# Fitting a nanobody to the copper chaperone PCu(A)C

An arginine projects from a strand of PCu(A)C, a Campylobacter copper chaperone, offering a binder both a positive charge and a long side chain to lie against. Nearby, methionines and a leucine form a hydrophobic patch.

Target sequence: MKKILSLCVLSSFILANEITINDPYVRQTPPNSKTTAFFMEIKNNSDKDVKLIKAQSSLSDTTEIHDHIMENGKKMMVQIPQITIKAHSSAILQPGGMHIMVLNLNQNITQDTKANLTLYFDDNSTIKLENINSKSIKK

Starting nanobody: EVQLVESGGGVVQPGGSLRLSCVASRITVSTSDMAWYRQTPGNQRDWLATIDFRGIITYADSVKGRFTVSRDNAKNTVYLQMNSLRPEDTALYYCRDLWTDYWGQGTLVTVSS

Co-folded model of the target and the binder:
Amino acid sequence: MKKILSLCVLSSFILANEITINDPYVRQTPPNSKTTAFFMEIKNNSDKDVKLIKAQSSLSDTTEIHDHIMENGKKMMVQIPQITIKAHSSAILQPGGMHIMVLNLNQNITQDTKANLTLYFDDNSTIKLENINSKSIKK
Amino acid sequence: EVQLVESGGGVVQPGGSLRLSCVASRITVSTSDMAWYRQTPGNQRDWLATIDFRGIITYADSVKGRFTVSRDNAKNTVYLQMNSLRPEDTALYYCRDLWTDYWGQGTLVTVSS
Repeated sequence: MKKILSLCVLSSFILANEITINDPYVRQTPPNSKTTAFFMEIKNNSDKDVKLIKAQSSLSDTTEIHDHIMENGKKMMVQIPQITIKAHSSAILQPGGMHIMVLNLNQNITQDTKANLTLYFDDNSTIKLENINSKSIKK
Repeated sequence: EVQLVESGGGVVQPGGSLRLSCVASRITVSTSDMAWYRQTPGNQRDWLATIDFRGIITYADSVKGRFTVSRDNAKNTVYLQMNSLRPEDTALYYCRDLWTDYWGQGTLVTVSS
């Protein structure tokens, strides 16, 4: 009787990271500011649209997803429920556009500040970003 | 594109008052975080005050109690009321939209006897 081949097939589930986050940063703020924002590129390498629906920051318990819309020739900052990242496309979170707003800050955001951010998508995936650098937004 | 225009600067005696205006176009001030800065020759711009989109106002320690920020949403305008002015308040004063990162061109305030 031949012994069963003891081939231990280690099924490693490589977490295919179909969402890639590029160049994340948090805005340096004036002293005692109660708000800041995260900016980044969110790249969707998959064949399906995904939606960023929630974020959580180490800087505060309160975050919102914001965009700027044009109304009567004026930019208006508005809260939005989600950011759609189309299949094989990117969403750019940048000044004057979409961003992840942090409210009720209890600390200053300086050049030495590091922040963590967790992104939640409608497909139940999450991305944890650690030690995000701060930047001054240049004119 | 967004445009911010400051006005109301001028020459004033120590202890005097001025009210600066920042009129915005192509941005809605009531949904923006608007800030006032000033710059003296040879120095970086110093933050003075912010009114955030929720209406929460914060001040730099150097101006707290003397300067007051307000806004008039119908005029799409942010104000800086400056009281008890001192010679060291002499500067070029700017407003800024923090989330689009647009600056005004500035208005000069001179406090001298």

All structures and effects on binding described here come from computation rather than experiment. Residues are numbered sequentially along each chain, not by an antibody convention.

Initially, the nanobody's CDR3 surrounds that arginine, target R27, with L98, W99 and D101. CDR1 runs alongside target K75 through M77, while CDR2 rests on the hydrophobic patch. Each round alters the working design, the best so far, and is compared with it.

## Round 1: D33H

The D33H variant is predicted to have lower affinity. In CDR1, histidine hydrogen-bonds to target T35 just as aspartate does, but binder R96 loses its bond to the backbone of target I137. The larger ring or the missing negative charge may disturb neighboring residues. D33 stays.

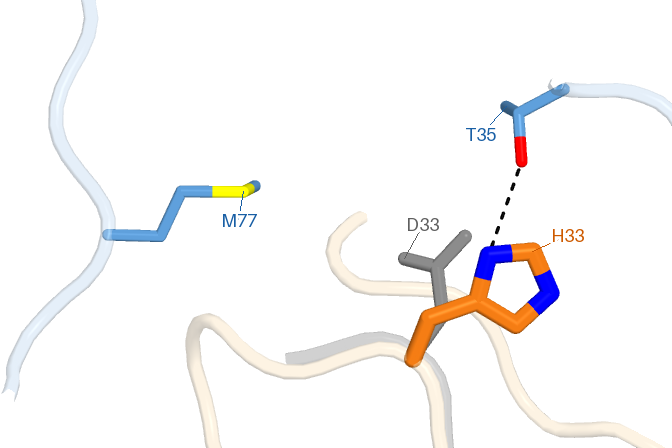
D33H beside target T35 and M77, with the old side chain gray, the new one orange and target residues blue. These views use one predicted model apiece and draw its polar contacts as dashes; a bond that most other predictions lack is treated as absent in the text.

## Round 2: D33S and L98V

With D33S and L98V together, predicted binding is diminished. Serine scarcely reaches target T35, losing the hydrogen bond. In CDR3, valine keeps the backbone bond to target R27 but leans on P30 instead of the arginine. Binder W99 also loses contact with target M77 and G96. Either shorter side chain could be responsible, and neither is kept.

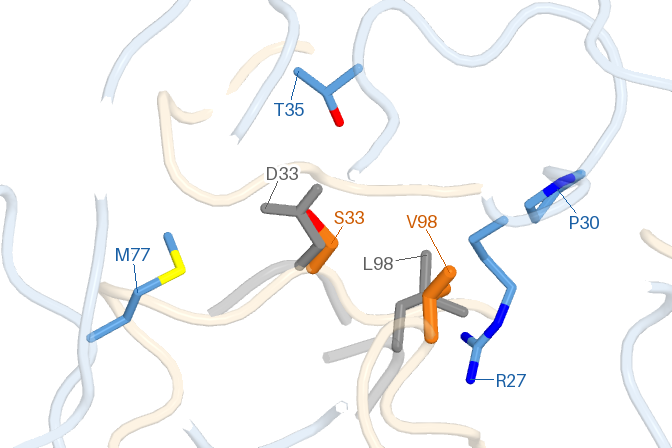
D33S and L98V with target R27, P30, T35 and M77.

## Round 3: I56Y and T58N

The pair I56Y and T58N gives a predicted affinity gain. The original CDR2 residues only graze the target loop spanning N32 to K34. Tyrosine now lies against K34, and asparagine contacts N32 and hydrogen-bonds to its backbone. Both plausibly help by reaching farther, though their contributions cannot be separated. Both enter the working design.

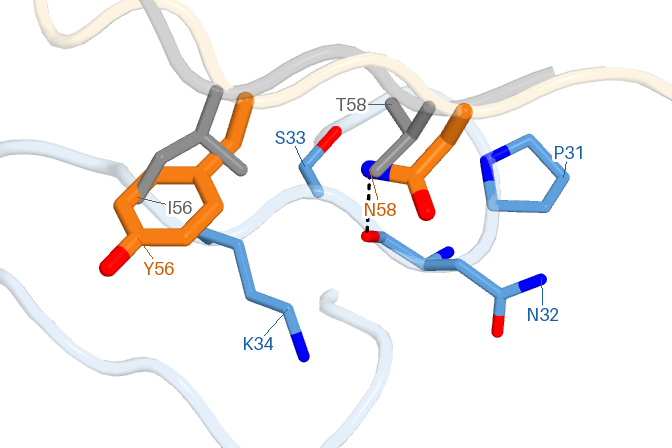
I56Y and T58N along target P31 through K34.

## Round 4: F53P

Modeled next is F53P, which appears to impair binding severely. This CDR2 phenylalanine covers target T35, M77, M101 and L103, whereas proline makes no lasting contact. Neighboring binder R54 also lets go of target L103 and N104. Proline probably leaves the patch uncovered and may distort the loop, so F53 stays.

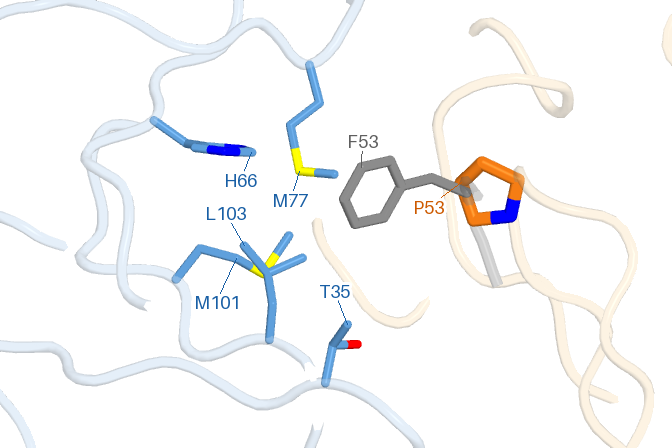
F53P facing target T35, H66, M77, M101 and L103.

## Round 5: L98F

L98F is predicted to enhance affinity. In the working design, leucine bonds through its backbone to target R27 and rests on P30, and phenylalanine does the same. Elsewhere, binder F53 gains target H66, binder T100 gains H68, and binder N58 shifts its backbone partner from N32 to P31, while CDR1 loses some contacts. An aromatic ring may suit the proline surface better, although the local contacts do not establish this. F98 is carried forward.

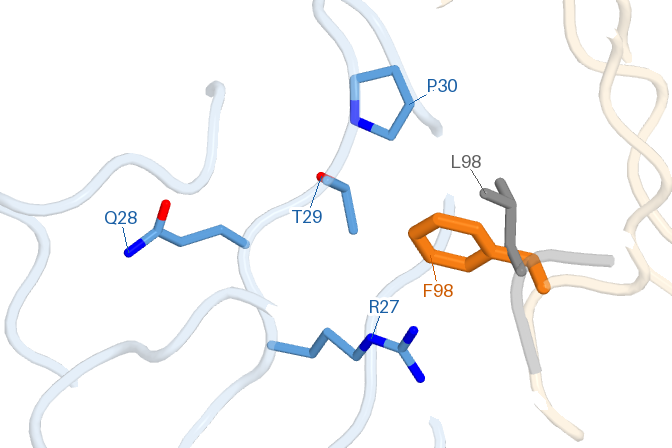
L98F beside target R27 through P30.

## Round 6: T31S

With T31S, predicted binding is essentially unaffected. Serine preserves the CDR1 hydrogen bond to the backbone of target M77 and also nestles against that residue. Threonine's methyl group therefore seems dispensable, but without a gain T31 remains.

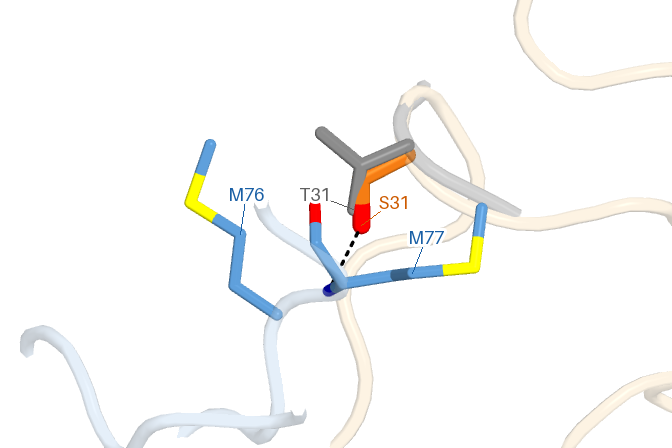
T31S beside target M76 and M77.

## Round 7: I27Y

I27Y makes little difference to modeled affinity. Tyrosine lies against target K75, as the CDR1 isoleucine does, so the ring finds no new partner. Binder T31 trades its bond to target M77 for contact with M76. I27 is retained.

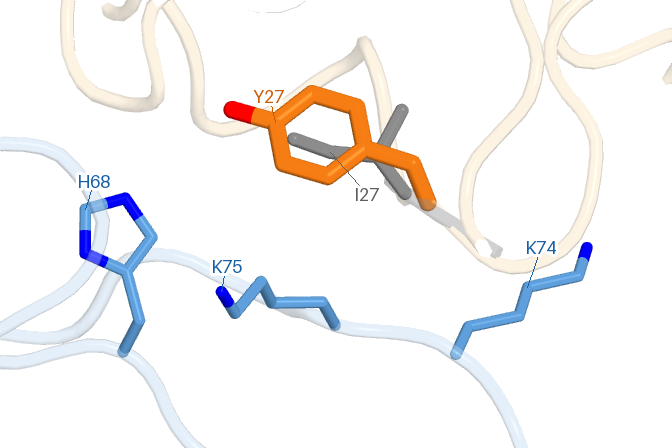
I27Y near target H68, K74 and K75.

## Round 8: I27S

The model of I27S likewise appears to leave binding unchanged. Serine gives up isoleucine's packing on target K75, only brushing it and K74, while binder T28 regains a hydrogen bond to the K75 backbone. Tolerance of both large and small replacements suggests that this side chain contributes little. I27 stays.

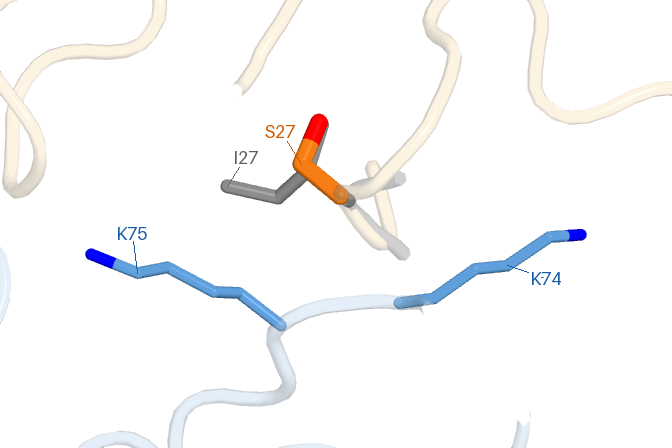
I27S near target K74 and K75.

## Round 9: T31G and D52F

The T31G and D52F variant is predicted to bind far more weakly. No reliable bound arrangement emerges, so new contacts cannot be described. Glycine removes the hydroxyl that bonds to target M77, and phenylalanine adds bulk in CDR2 where aspartate just skims target K34 and T35. Either might be at fault, and both are discarded.

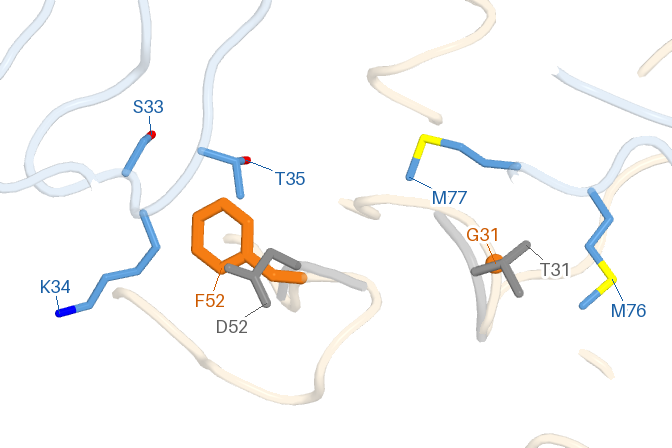
T31G and D52F with target S33 through T35, M76 and M77.

## Round 10: T28I

With T28I, computed binding stays about level. Isoleucine keeps threonine's contact with target M76 and its backbone pairing with K75, and additionally touches K74. Main-chain hydrogen bonding needs no particular side chain, which may explain this tolerance in CDR1. T28 remains.

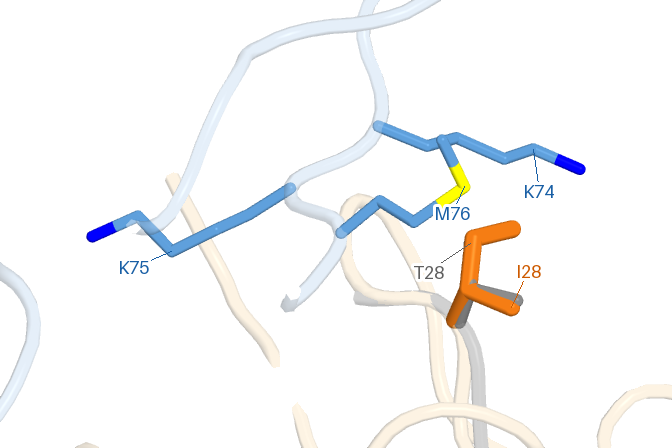
T28I along target K74 through M76.

## Round 11: Y56L

Y56L brings a predicted affinity loss. Leucine still meets target K34, but binder N58 loses its bond to the backbone of target P31. A flat aromatic face may accommodate lysine's long chain and charged tip better than a branched aliphatic group can. Y56 stays.

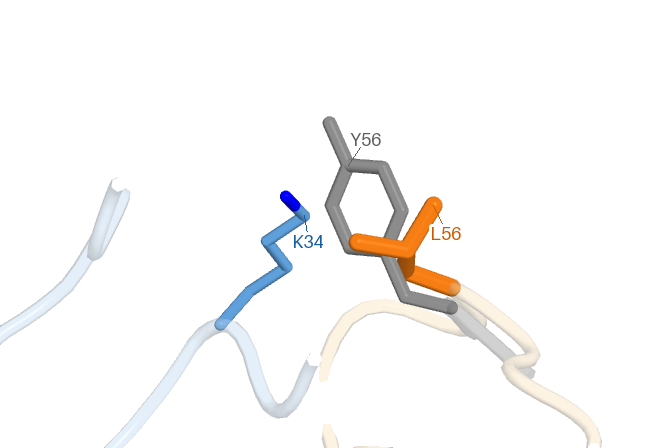
Y56L against target K34.

## Round 12: T31Y and Y56F

Modeled together, T31Y and Y56F appear to impair binding. Y31 contacts target M76 and V78, and its backbone takes over the bond to M77 from threonine's hydroxyl, while binder T28 loses M76. F56 still rests on target K34. The cause could be crowding in CDR1 or the missing hydroxyl at position 56. Neither substitution is adopted.

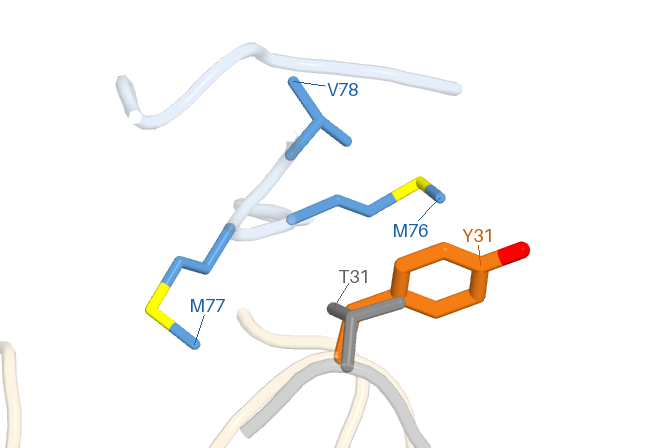
T31Y beside target M76 through V78.

## Round 13: R54Q

R54Q is predicted to be affinity-neutral. Glutamine keeps this CDR2 position against target L103 but drops arginine's hydrogen bond to N104. That bond and the positive charge apparently add little. R54 is retained.

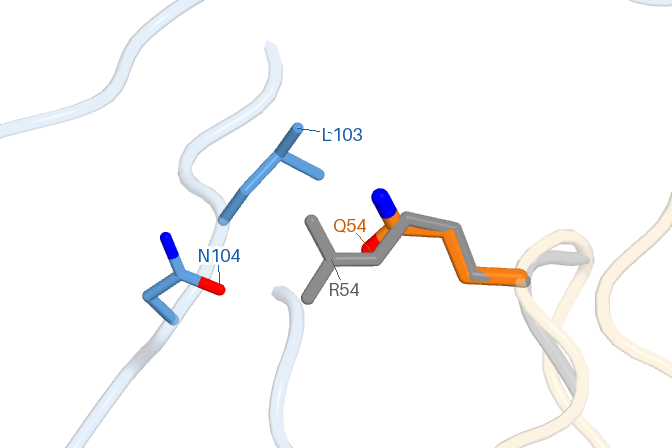
R54Q beside target L103 and N104.

## Round 14: T28N

With T28N, predicted binding again looks unaffected. Asparagine preserves the pairing with target K75 and the contact with M76, and reaches K74. Polar and nonpolar replacements thus behave alike, consistent with a mainly backbone role. T28 stays.

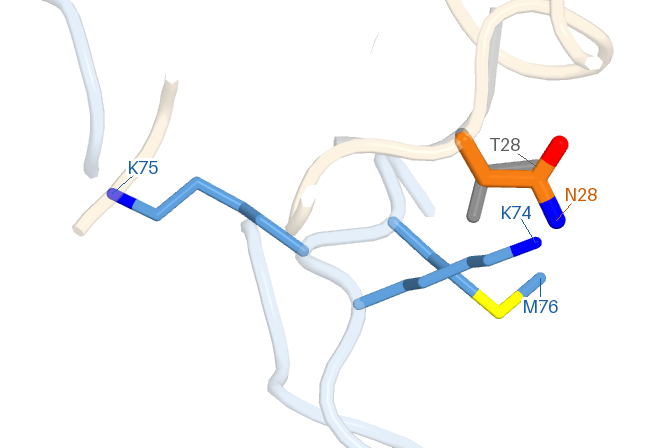
T28N along target K74 through M76.

## Round 15: F53R and N58M

Combining F53R with N58M causes a large predicted affinity loss. Arginine touches target M77 and M101 but leaves H66 and L103, and binder R54 again loses L103 and N104. Methionine contacts target N32 and S33 but forfeits asparagine's bond to P31. A charge on the hydrophobic patch is a plausible cause, though the lost bond may contribute. Both substitutions are dropped.

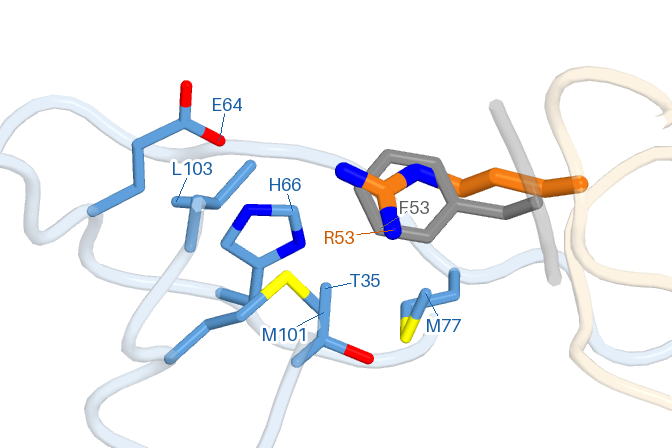
F53R among target H66, M77, M101 and L103.

## Round 16: R96Y

The model of R96Y appears to enhance binding. The CDR3 arginine sits close to the like charge of target R27, whereas tyrosine is neutral and packs against target I137. Binder R45, in the framework, also gains contact with target K139. Relieved repulsion and added hydrophobic contact probably both help. Y96 joins the working design.

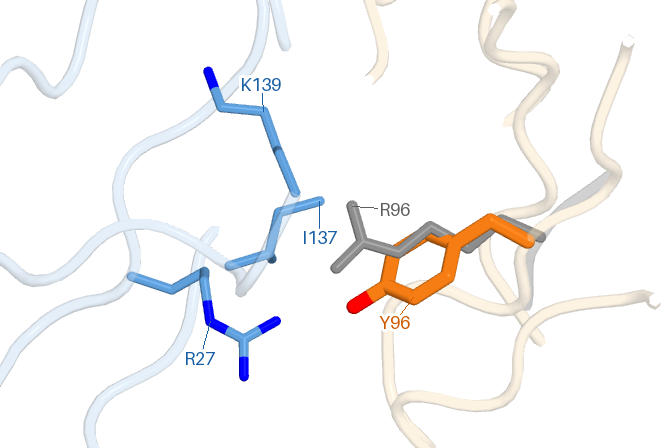
R96Y with target R27, I137 and K139.

## The design with I56Y, T58N, R96Y and L98F

These substitutions give the best design overall, with a confidently modeled interface and far stronger predicted binding than the starting nanobody.

Final nanobody: EVQLVESGGGVVQPGGSLRLSCVASRITVSTSDMAWYRQTPGNQRDWLATIDFRGYINYADSVKGRFTVSRDNAKNTVYLQMNSLRPEDTALYYCYDFWTDYWGQGTLVTVSS

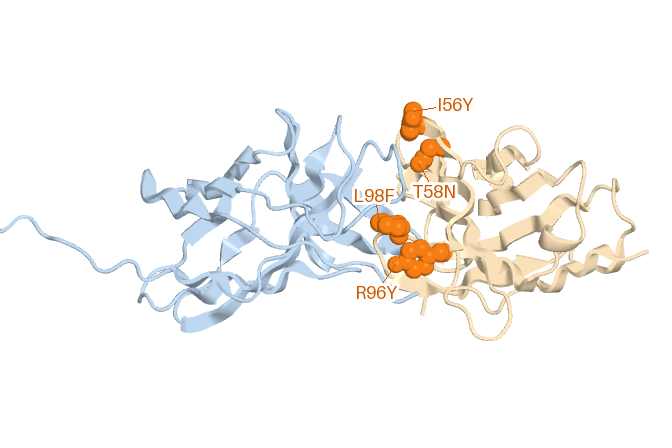
The final complex, with the target pale blue, the binder pale orange and side chains that differ from the start as orange spheres.

## What this target asks of a binder

The predictions favor aromatic side chains at several binder positions: F53 over target M77, M101 and L103, Y56 against K34, F98 on P30, and Y96 on I137. Binder W99 contacts target R27 and the methionine patch, and binder D101 forms a salt bridge with R27. Both look central, although neither was varied.

Among polar binder residues, the models favor aspartate at 33, bonding to target T35, and a small hydroxyl side chain at 31, bonding to the M77 backbone. Asparagine at 58 reaches the P31 backbone, but was never tested alone. Binder positions 27 and 28 accept varied side chains, and 54 accepts glutamine.

The predictions argue against proline at binder position 53, histidine at 33 and leucine at 56. Arginine at 53 and phenylalanine at 52 are suspect, though each was tried only in a pair. Near target R27, they favor a neutral aromatic at binder position 96 over another positive charge.